Mutating a nanobody against a nuclear transport factor 2 family protein

A methionine projected from a helix in the middle of the site, with an alanine and a glutamate about a turn away and several strands nearby. The target was a nuclear transport factor 2 family protein from Nocardioidaceae, possibly a single domain of it, and the binder was a nanobody. Every structure and binding effect described here was predicted by computer, and none was measured.

Target sequence: MTDIEALTARLQRLEDIEAARNMHHVYAEILEEPNAKTVGQLFADDGVLRTPMGDFVGRDDIEGFYAMAFEADTSVKQHLIVNPKVISAEPGLVRLQSYFLYLGRGDDASVIGWGTYDDLIDVSGPDPLFREKTIGIIVGTTLEAGWKKVVQ

Starting nanobody: QVQLVESGGGVVQPGRSLRLSCAASGSVDSILFTGWYRQAPGKQRELVASIAVKKGKPNYADSVKGRFTISRDNSKNTMYLQMNSLKPEDTAVYYCYAVTKDKDSEDPFFWKLYWGQGTQVTVSS

Backbone model:
Amino acid sequence: MTDIEALTARLQRLEDIEAARNMHHVYAEILEEPNAKTVGQLFADDGVLRTPMGDFVGRDDIEGFYAMAFEADTSVKQHLIVNPKVISAEPGLVRLQSYFLYLGRGDDASVIGWGTYDDLIDVSGPDPLFREKTIGIIVGTTLEAGWKKVVQ
Amino acid sequence: QVQLVESGGGVVQPGRSLRLSCAASGSVDSILFTGWYRQAPGKQRELVASIAVKKGKPNYADSVKGRFTISRDNSKNTMYLQMNSLKPEDTAVYYCYAVTKDKDSEDPFFWKLYWGQGTQVTVSS
């Protein structure tokens, strides 16, 4: 491998990782003005979304999930996706693990919570696409109720 | 728990109509909204229509707008899907679903998703 080929490979790896990290900004922005079709377009045609409520396979199925989620949660909401860790970065394919903080202002309650994303992102095309996204929910509560005290 | 029982599927010619029913039982007061998914052979599952229990606001997939109408009889806890002008591409297993959220829950993020067993709709000459 020539020195130019080695440098080019290193640069491509950094560009792949940056494209994958930027996908978190794109995703969070879309969730602020929620539209299920727009969110579904962030997934590959055969993409997989794994949630605590089940797995959704393919873009049409995934759109259905986000449509249900946005209908169930009509609050003014914000997702802050933080601490992305690169788990692997092969040419055109990056895996990230991150946390998200959810803030929701609804008519009846304000909600705060956090969870995790495990994202496999295809960055080989002009726009990154989720190949797989796994959503974990760690905890959530209303601002009024606060965090439940752990009891034995 | 919520149990969902579908009925009304069958075989019809193109251009005809069918009406699907989904009767809910169990913890029905926890239902936020209910609706229909469908899955054709070899295709991805897709959301067809939904209706909010409290507000009665329906939503539809683009492929069925103007042809399908979802409604709910609150007194019977039964949801209906009126399918008019049926086309061969509407051939699928139709699944009723319900999304529930117990507002007395300690975790307001968690909803539950319940499915019926499915009913076959076949549109063919």

Residues are numbered sequentially along each chain, without an antibody numbering scheme, and all mutations are in the binder. In the starting design, which was the first running best, the binder's Phe33, Tyr37, Tyr97, Val99 and Leu113 surrounded that methionine, the target's Met68. Binder residues 108 to 110, in the CDR3 loop, lay against the target's strands, while framework Arg45 formed a salt bridge with the target's Asp61.

1. Following Tyr97Asp/Asp107Thr/Phe110Val, the target was predicted to be bound far worse than by the running best. The binder's Tyr97 had packed against target Met68 and its Phe110 against target Ile137, while its Asp107 only grazed target Gly140. The candidate could not be placed on the target with confidence. A charge beside the methionine and a shorter side chain at the isoleucine were both plausible liabilities.

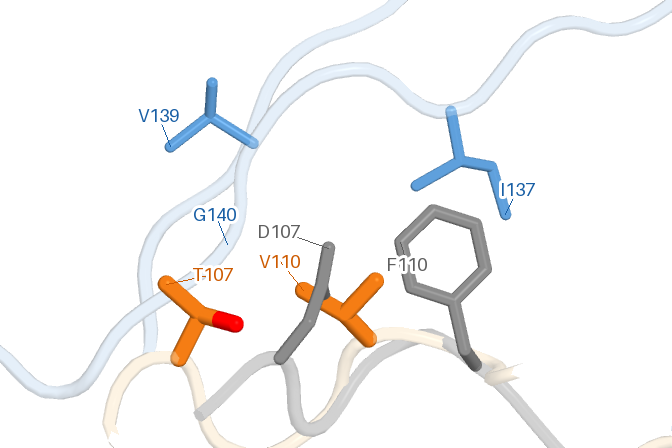
Phe110Val and Asp107Thr near the target's Ile137, Val139 and Gly140, with old side chains in gray, new ones in orange and target residues in blue. In every panel, a dashed line is a polar contact in that particular model; the text goes by what most predictions agree on, which may be fewer bonds.

2. The Asn59Lys/Leu113Tyr variant was, by prediction, a far worse binder than the running best. Binder Asn59 had hydrogen-bonded to target Glu71, and binder Leu113 had rested on target Phe56 and Met68. No reliable pose emerged. Lysine might have been expected to suit a glutamate, but it may have been too long, or the tyrosine too bulky for the leucine's place.

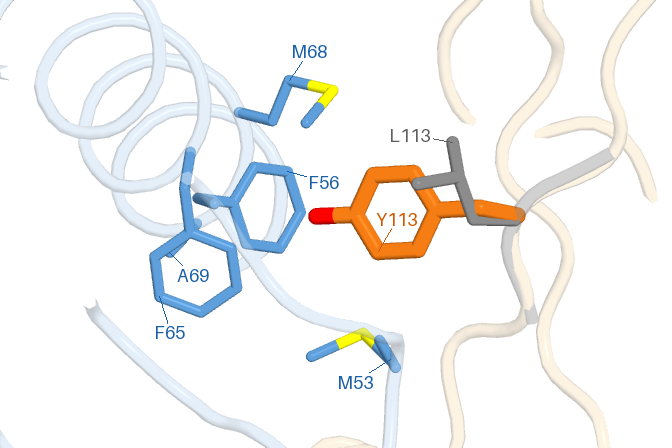
Leu113Tyr, laid onto the earlier design's pose, with the target's Met53, Phe56, Phe65, Met68 and Ala69.

3. Predicted affinity following Leu32Val/Asn59Arg/Phe110Tyr turned out lower. The mutations shortened the side chain touching target Ala72, replaced the amide bonded to target Glu71, and added a hydroxyl to the ring on target Ile137. The binding geometry was left uncertain, so no single cause could be identified, although a positive charge at binder position 59 had again brought no evident benefit.

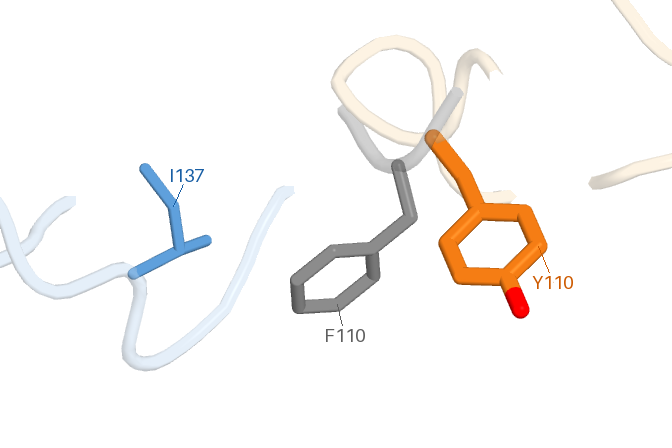
Phe110Tyr beside the target's Ile137.

4. Following Glu106Gln/Trp111Arg/Leu113Ile, the target was expected to be bound about as well as by the running best, which was retained. Binder Trp111 had covered target Met53, Phe65, Ala69 and Ala72, whereas arginine kept only Met53. Isoleucine at 113 held on to target Met68 and exchanged Phe56 for Met53, and Gln106 lost the glutamate's faint touch on target Gly140. Elsewhere, binder Val99 reached target Met53 and binder Asp107 hydrogen-bonded to the backbone of target Gly140, gains that may have offset the missing ring.

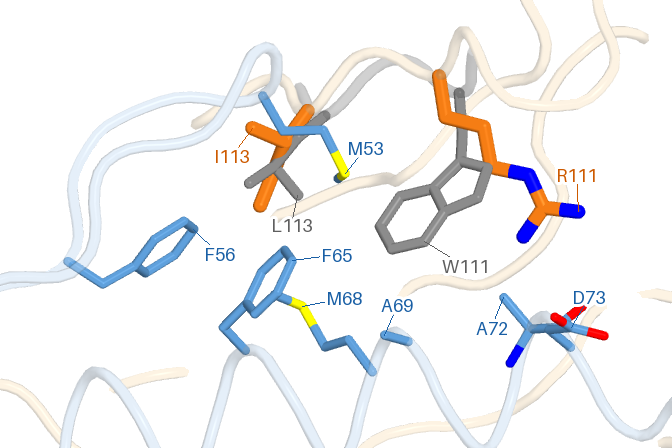
Trp111Arg and Leu113Ile among the target's Met53, Phe56, Phe65, Met68, Ala69 and Ala72.

5. The Pro108Glu/Leu113Val variant was modelled as a far worse binder than the running best. Binder Pro108 had lain against target Gly140 and Thr141, and glutamate put a flexible, charged side chain in place of its compact ring. Valine, one carbon shorter than leucine, may have been unable to span target Phe56 and Met68. These explanations remained inferences, since the complex had no dependable pose.

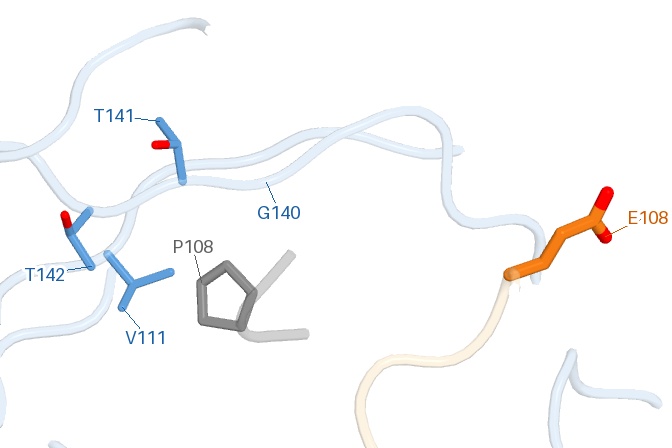
Pro108Glu, laid onto the earlier design's pose, near the target's Val111, Gly140, Thr141 and Thr142.

6. Computed affinity following Ser50Arg/Lys57Leu/Leu113Tyr was much lower, and the binder's position on the target became uncertain. In CDR2, Ser50 had only brushed target Glu71, and Lys57 had made no lasting contact. Tyrosine at 113 had now appeared in two poor candidates with different companions, which suggested crowding beside target Phe56 and Met68, though the large arginine could also have interfered.

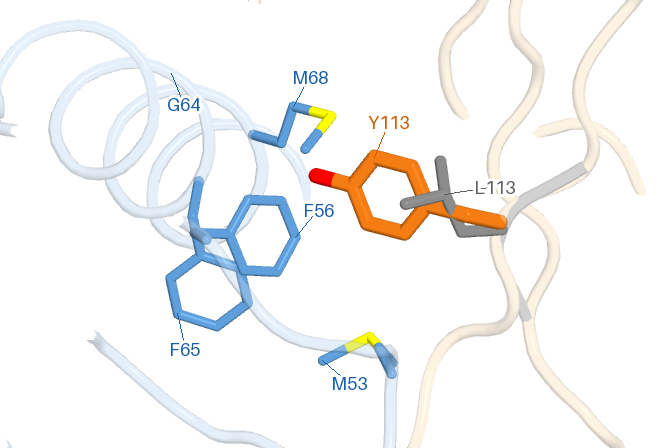
Leu113Tyr, laid onto the earlier design's pose, with the target's Met53, Phe56, Gly64, Phe65 and Met68.

7. Following Leu32Thr/Tyr97Arg, the target was predicted to be bound far more weakly than by the running best. Binder Leu32 and Tyr97 had supplied nonpolar contacts to target Ala72 and Met68, and the mutations introduced a hydroxyl and a charge. No trustworthy complex resulted. With both aspartate and arginine at 97 accompanying large losses, the methionine seemed to be a poor neighbour for either charge.

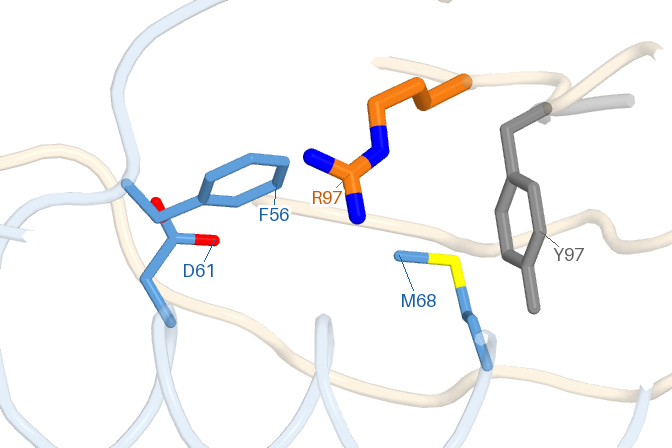
Tyr97Arg near the target's Phe56, Asp61 and Met68.

8. The Asp107Glu/Trp111Ile variant was computed to be a far worse binder than the running best, with no well-defined pose. Glutamate lengthened the acid near target Gly140, and isoleucine replaced the broad ring over target Met53, Phe65, Ala69 and Ala72. Candidate 4 had managed without that ring, so its removal was an incomplete explanation. The branched shape of isoleucine or the longer acid may have been responsible.

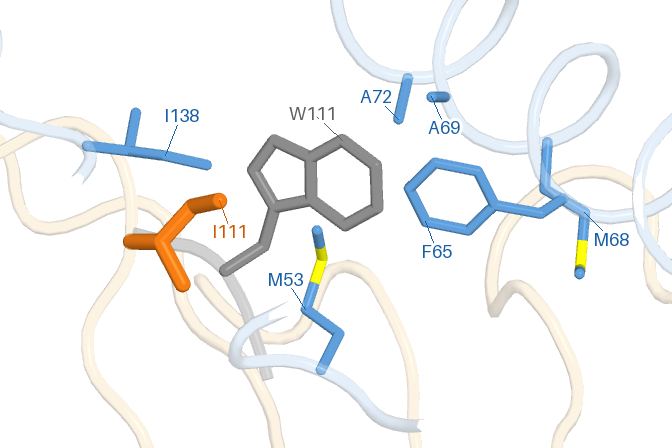
Trp111Ile with the target's Met53, Phe65, Met68, Ala69, Ala72 and Ile138.

9. Modelled affinity following Tyr97Ser/Pro108Tyr/Phe109Val turned out much lower. Binder Phe109 had occupied a largely nonpolar patch formed by target Tyr102, Val111, Gly113, Ile137, Val139 and Gly140. Valine probably filled it poorly, while serine offered little to target Met68 and tyrosine added bulk at target Gly140 and Thr141. The model gave no secure placement from which to separate these effects.

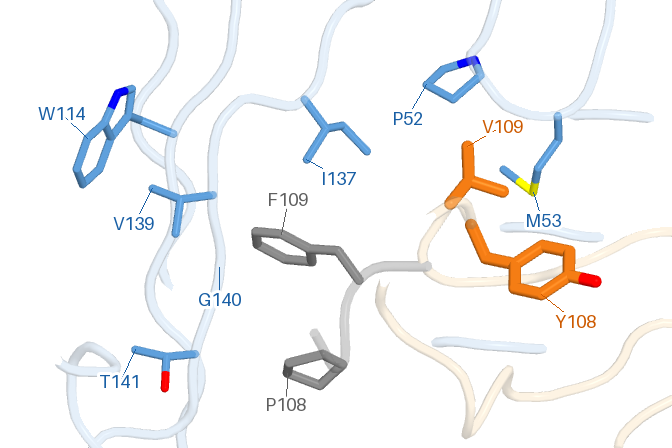
Phe109Val and Pro108Tyr, laid onto the earlier design's pose, with target residues including Trp114, Ile137, Val139, Gly140 and Thr141.

10. Following Phe109Tyr/Leu113Val, the target was expected to be bound far worse than by the running best, and again the pose was unresolved. Tyrosine adds only a hydroxyl to phenylalanine, but burying that group near target Val111 and Ile137 could have been costly. The shortened side chain at target Phe56 and Met68, shared with candidate 5, was an equally reasonable suspect.

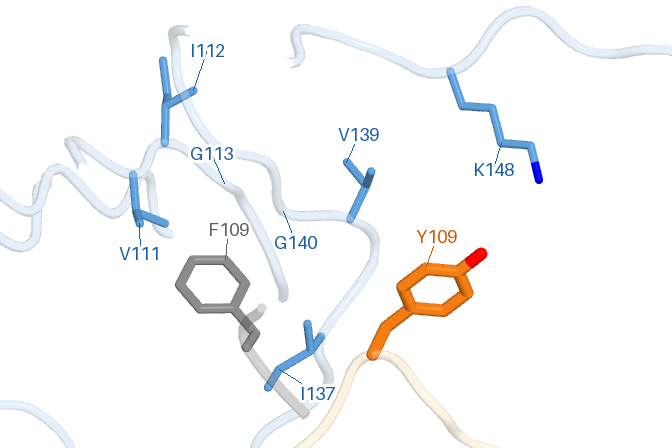
Phe109Tyr, laid onto the earlier design's pose, with target residues including Val111, Gly113, Ile137, Val139 and Gly140.

11. The Phe109Ile/Phe110Gly variant was predicted to be a worse binder than the running best. Glycine removed the side chain that had met target Ile137 and probably loosened the loop. Isoleucine kept position 109 nonpolar but, like valine, branches next to the backbone, which may have suited the strand patch poorly. No convincing pose was available to check either idea.

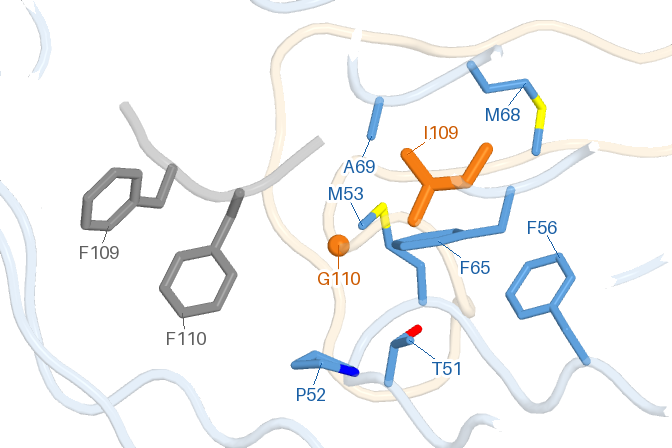
Phe109Ile and Phe110Gly, laid onto the earlier design's pose, with target residues including Pro52, Met53, Phe56, Phe65 and Met68.

12. Predicted affinity following Ala52Gly/Lys101Arg/Asp107Asn was higher, and this candidate became the running best. Binder Gly52 lightly touched target Glu71, where alanine had made no steady contact, and position 101 stayed clear of the target. Asn107 grazed target Ile137 as well as Gly140, while binder Phe109 lost its packing on Gly140. These small shifts did not explain the gain, although removing a charge beside the nonpolar strands may have helped.

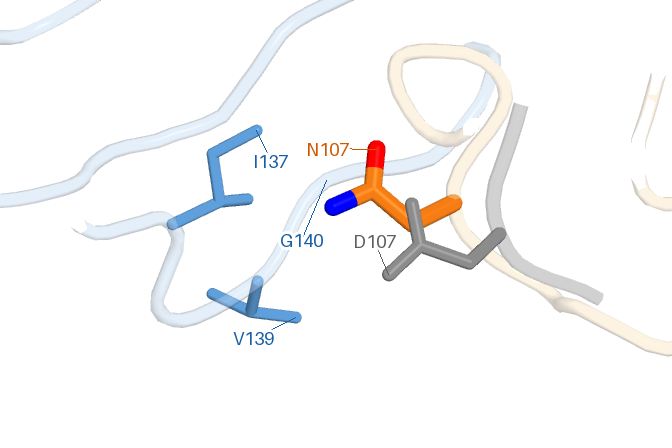
Asp107Asn near the target's Ile137, Val139 and Gly140.

13. Following Phe109Leu/Phe110Met, the target was predicted to be bound far better than by the running best, and both mutations were carried forward. In the preceding design, binder Phe109 had packed on target Tyr102, Val111 and Ile137. Leucine kept these and also reached Gly113 and Gly140. Methionine at 110 retained target Ile137 and added Pro52, and binder Glu106 gained a salt bridge to target Lys148. The two aliphatic side chains apparently settled against the strands more easily than the rigid rings, though their contributions were not separated.

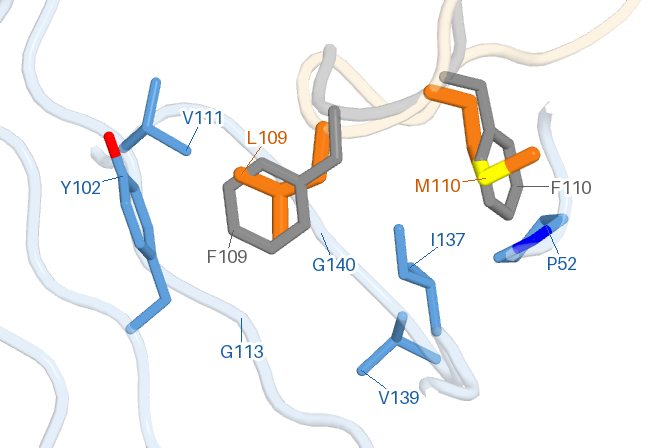
Phe109Leu and Phe110Met with the target's Pro52, Tyr102, Val111, Gly113, Ile137, Val139 and Gly140.

14. The Val99Ile/Pro108Leu variant was modelled as about as good a binder as the running best and was not adopted. Isoleucine packed on target Met68, which valine had by then only skimmed. Leucine preserved the proline's contacts with target Val111, Gly140 and Thr141 and added a backbone hydrogen bond to Gly140. Binder Asn107 traded its packing on Gly140 for a bond to the backbone of target Ile138. However, binder Phe33 left Met68 and the salt bridge to Lys148 disappeared, so gains and losses seemed to cancel.

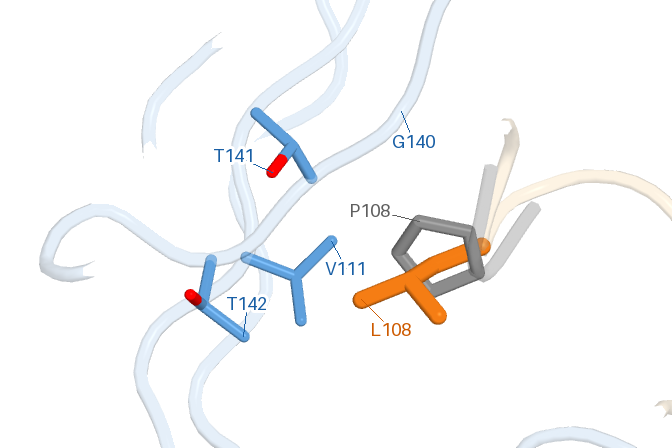
Pro108Leu against the target's Val111, Gly140, Thr141 and Thr142.

15. Computed affinity following Pro108Ser/Leu113Val turned out much lower. Serine hydrogen-bonded to the backbone of target Gly140 and Thr141, and binder Arg101 and Asn107 gained bonds to the backbone of target Ala72 and Ile138. Yet binder positions 108 and 109 both lost their packing on target Val111, and valine at 113 kept target Met68 but no longer reached Phe56. The added hydrogen bonds apparently could not repay the lost nonpolar contact.

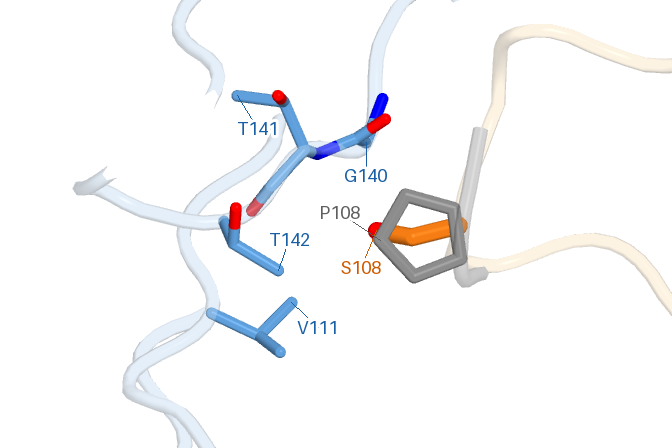
Pro108Ser beside the target's Val111, Gly140, Thr141 and Thr142.

16. Following Phe33Val/Tyr97Leu, the target was expected to be bound far better than by the running best, which this candidate replaced. Valine kept the phenylalanine's contacts with target Met68, Glu71 and Ala72, and leucine remained on Met68. Binder Leu32, Leu47 and Trp111 gained packing on target Ala72, Met68 and Asp73, respectively, while binder Leu109, Met110 and Trp111 gave up target Ile137, Pro52 and Phe65. Smaller nonpolar side chains may have let the binder sit more closely on the helix. Unlike the earlier replacements at 97, leucine gave the methionine a wholly nonpolar partner.

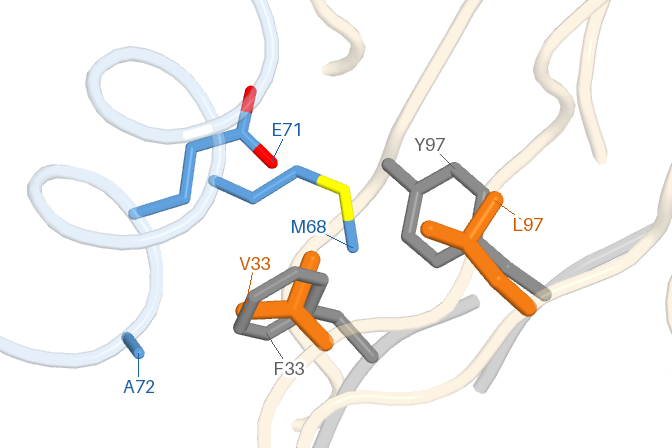
Phe33Val and Tyr97Leu around the target's Met68, Glu71 and Ala72.

17. The Asn59Pro/Pro108Arg variant was, by prediction, a worse binder than the running best. Binder position 59, by now only lightly touching target Ala67 and Glu71, kept a faint contact with Glu71. Arginine at 108 merely brushed target Gly140, where proline had packed on Val111, Gly140 and Thr141. Binder Asn107 also lost its hold on Gly140, and binder Leu109 left target Tyr102. New hydrogen bonds from the backbone of binder Gly52 and Leu109, to target Glu71 and Gly140, seemed insufficient to offset this loosening.

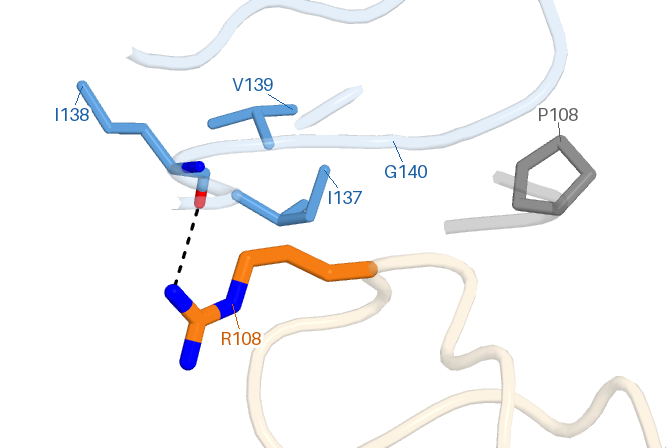
Pro108Arg, with the old binder laid onto the new pose, near the target's Ile137, Ile138, Val139 and Gly140.

18. Predicted affinity following Met110Glu/Trp111Asn was essentially unchanged, and the running best stood. Glutamate gave up the methionine's packing on target Ile137 and only grazed Gly140. Asparagine kept target Met53 but lost Ala69, Ala72 and Asp73, while the backbone of binder Gly52 gained a hydrogen bond to target Glu71. The contacts did not explain why so much packing could be spared, although candidate 4 had also tolerated a polar residue at 111.

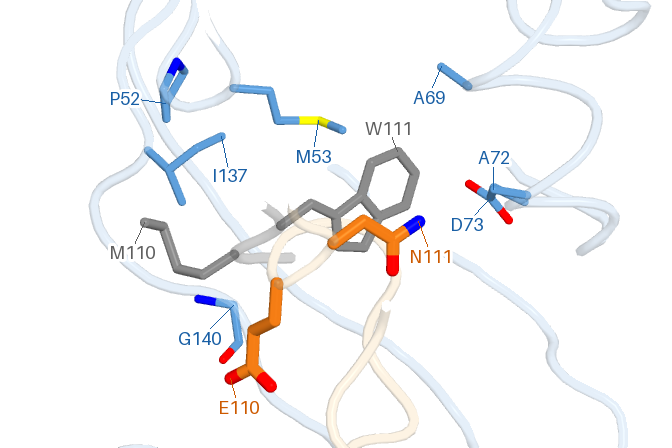
Trp111Asn and Met110Glu with the target's Pro52, Met53, Ala69, Ala72, Asp73, Ile137 and Gly140.

The best design overall was candidate 16, carrying Phe33Val/Ala52Gly/Tyr97Leu/Lys101Arg/Asp107Asn/Phe109Leu/Phe110Met. It was predicted to bind far better than the starting nanobody, and its interface was modelled with confidence.

Final nanobody: QVQLVESGGGVVQPGRSLRLSCAASGSVDSILVTGWYRQAPGKQRELVASIGVKKGKPNYADSVKGRFTISRDNSKNTMYLQMNSLKPEDTAVYYCLAVTRDKDSENPLMWKLYWGQGTQVTVSS

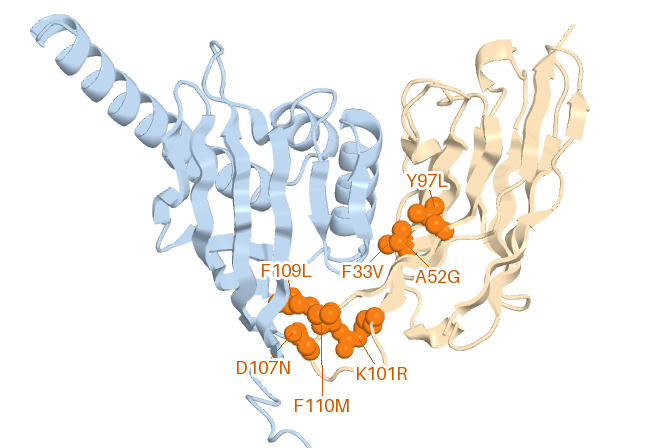
The whole final complex, with the target in pale blue, the binder in pale orange and the side chains that differ from the start as orange spheres.

The predictions favored moderately sized nonpolar side chains on two parts of this target, although every mutation was assessed together with others. Around target Met68 and Ala72, they favored valine at binder position 33 and leucine at 97, with Leu32 retained. Position 113, near target Met53 and Phe56, suited leucine and tolerated isoleucine. On the strands, the preferred binder residues were asparagine at 107, proline or leucine at 108 against target Val111, Gly140 and Thr141, and leucine at 109 against target Tyr102, Val111 and Gly113. Methionine at 110 and tryptophan at 111 added packing, but these positions appeared more forgiving.

Polar contacts bordered this core in the final model. Binder Tyr37, Gln44 and Arg45 engaged the region of target Asp60 and Asp61, binder Ser50 bonded to target Glu71, and binder Lys54 paired with target Asp108, though the value of these contacts was not isolated.

The predictions disfavored candidates with charged or small polar residues at binder positions 97 and 108, tyrosine at 108, valine or tyrosine at 113, and valine, isoleucine or tyrosine at 109. Replacements of binder Leu32 and Asn59 also appeared only in candidates expected to bind more weakly. Above all, they favored keeping close packing on the target's Met68 and Val111 over exchanging it for additional hydrogen bonds.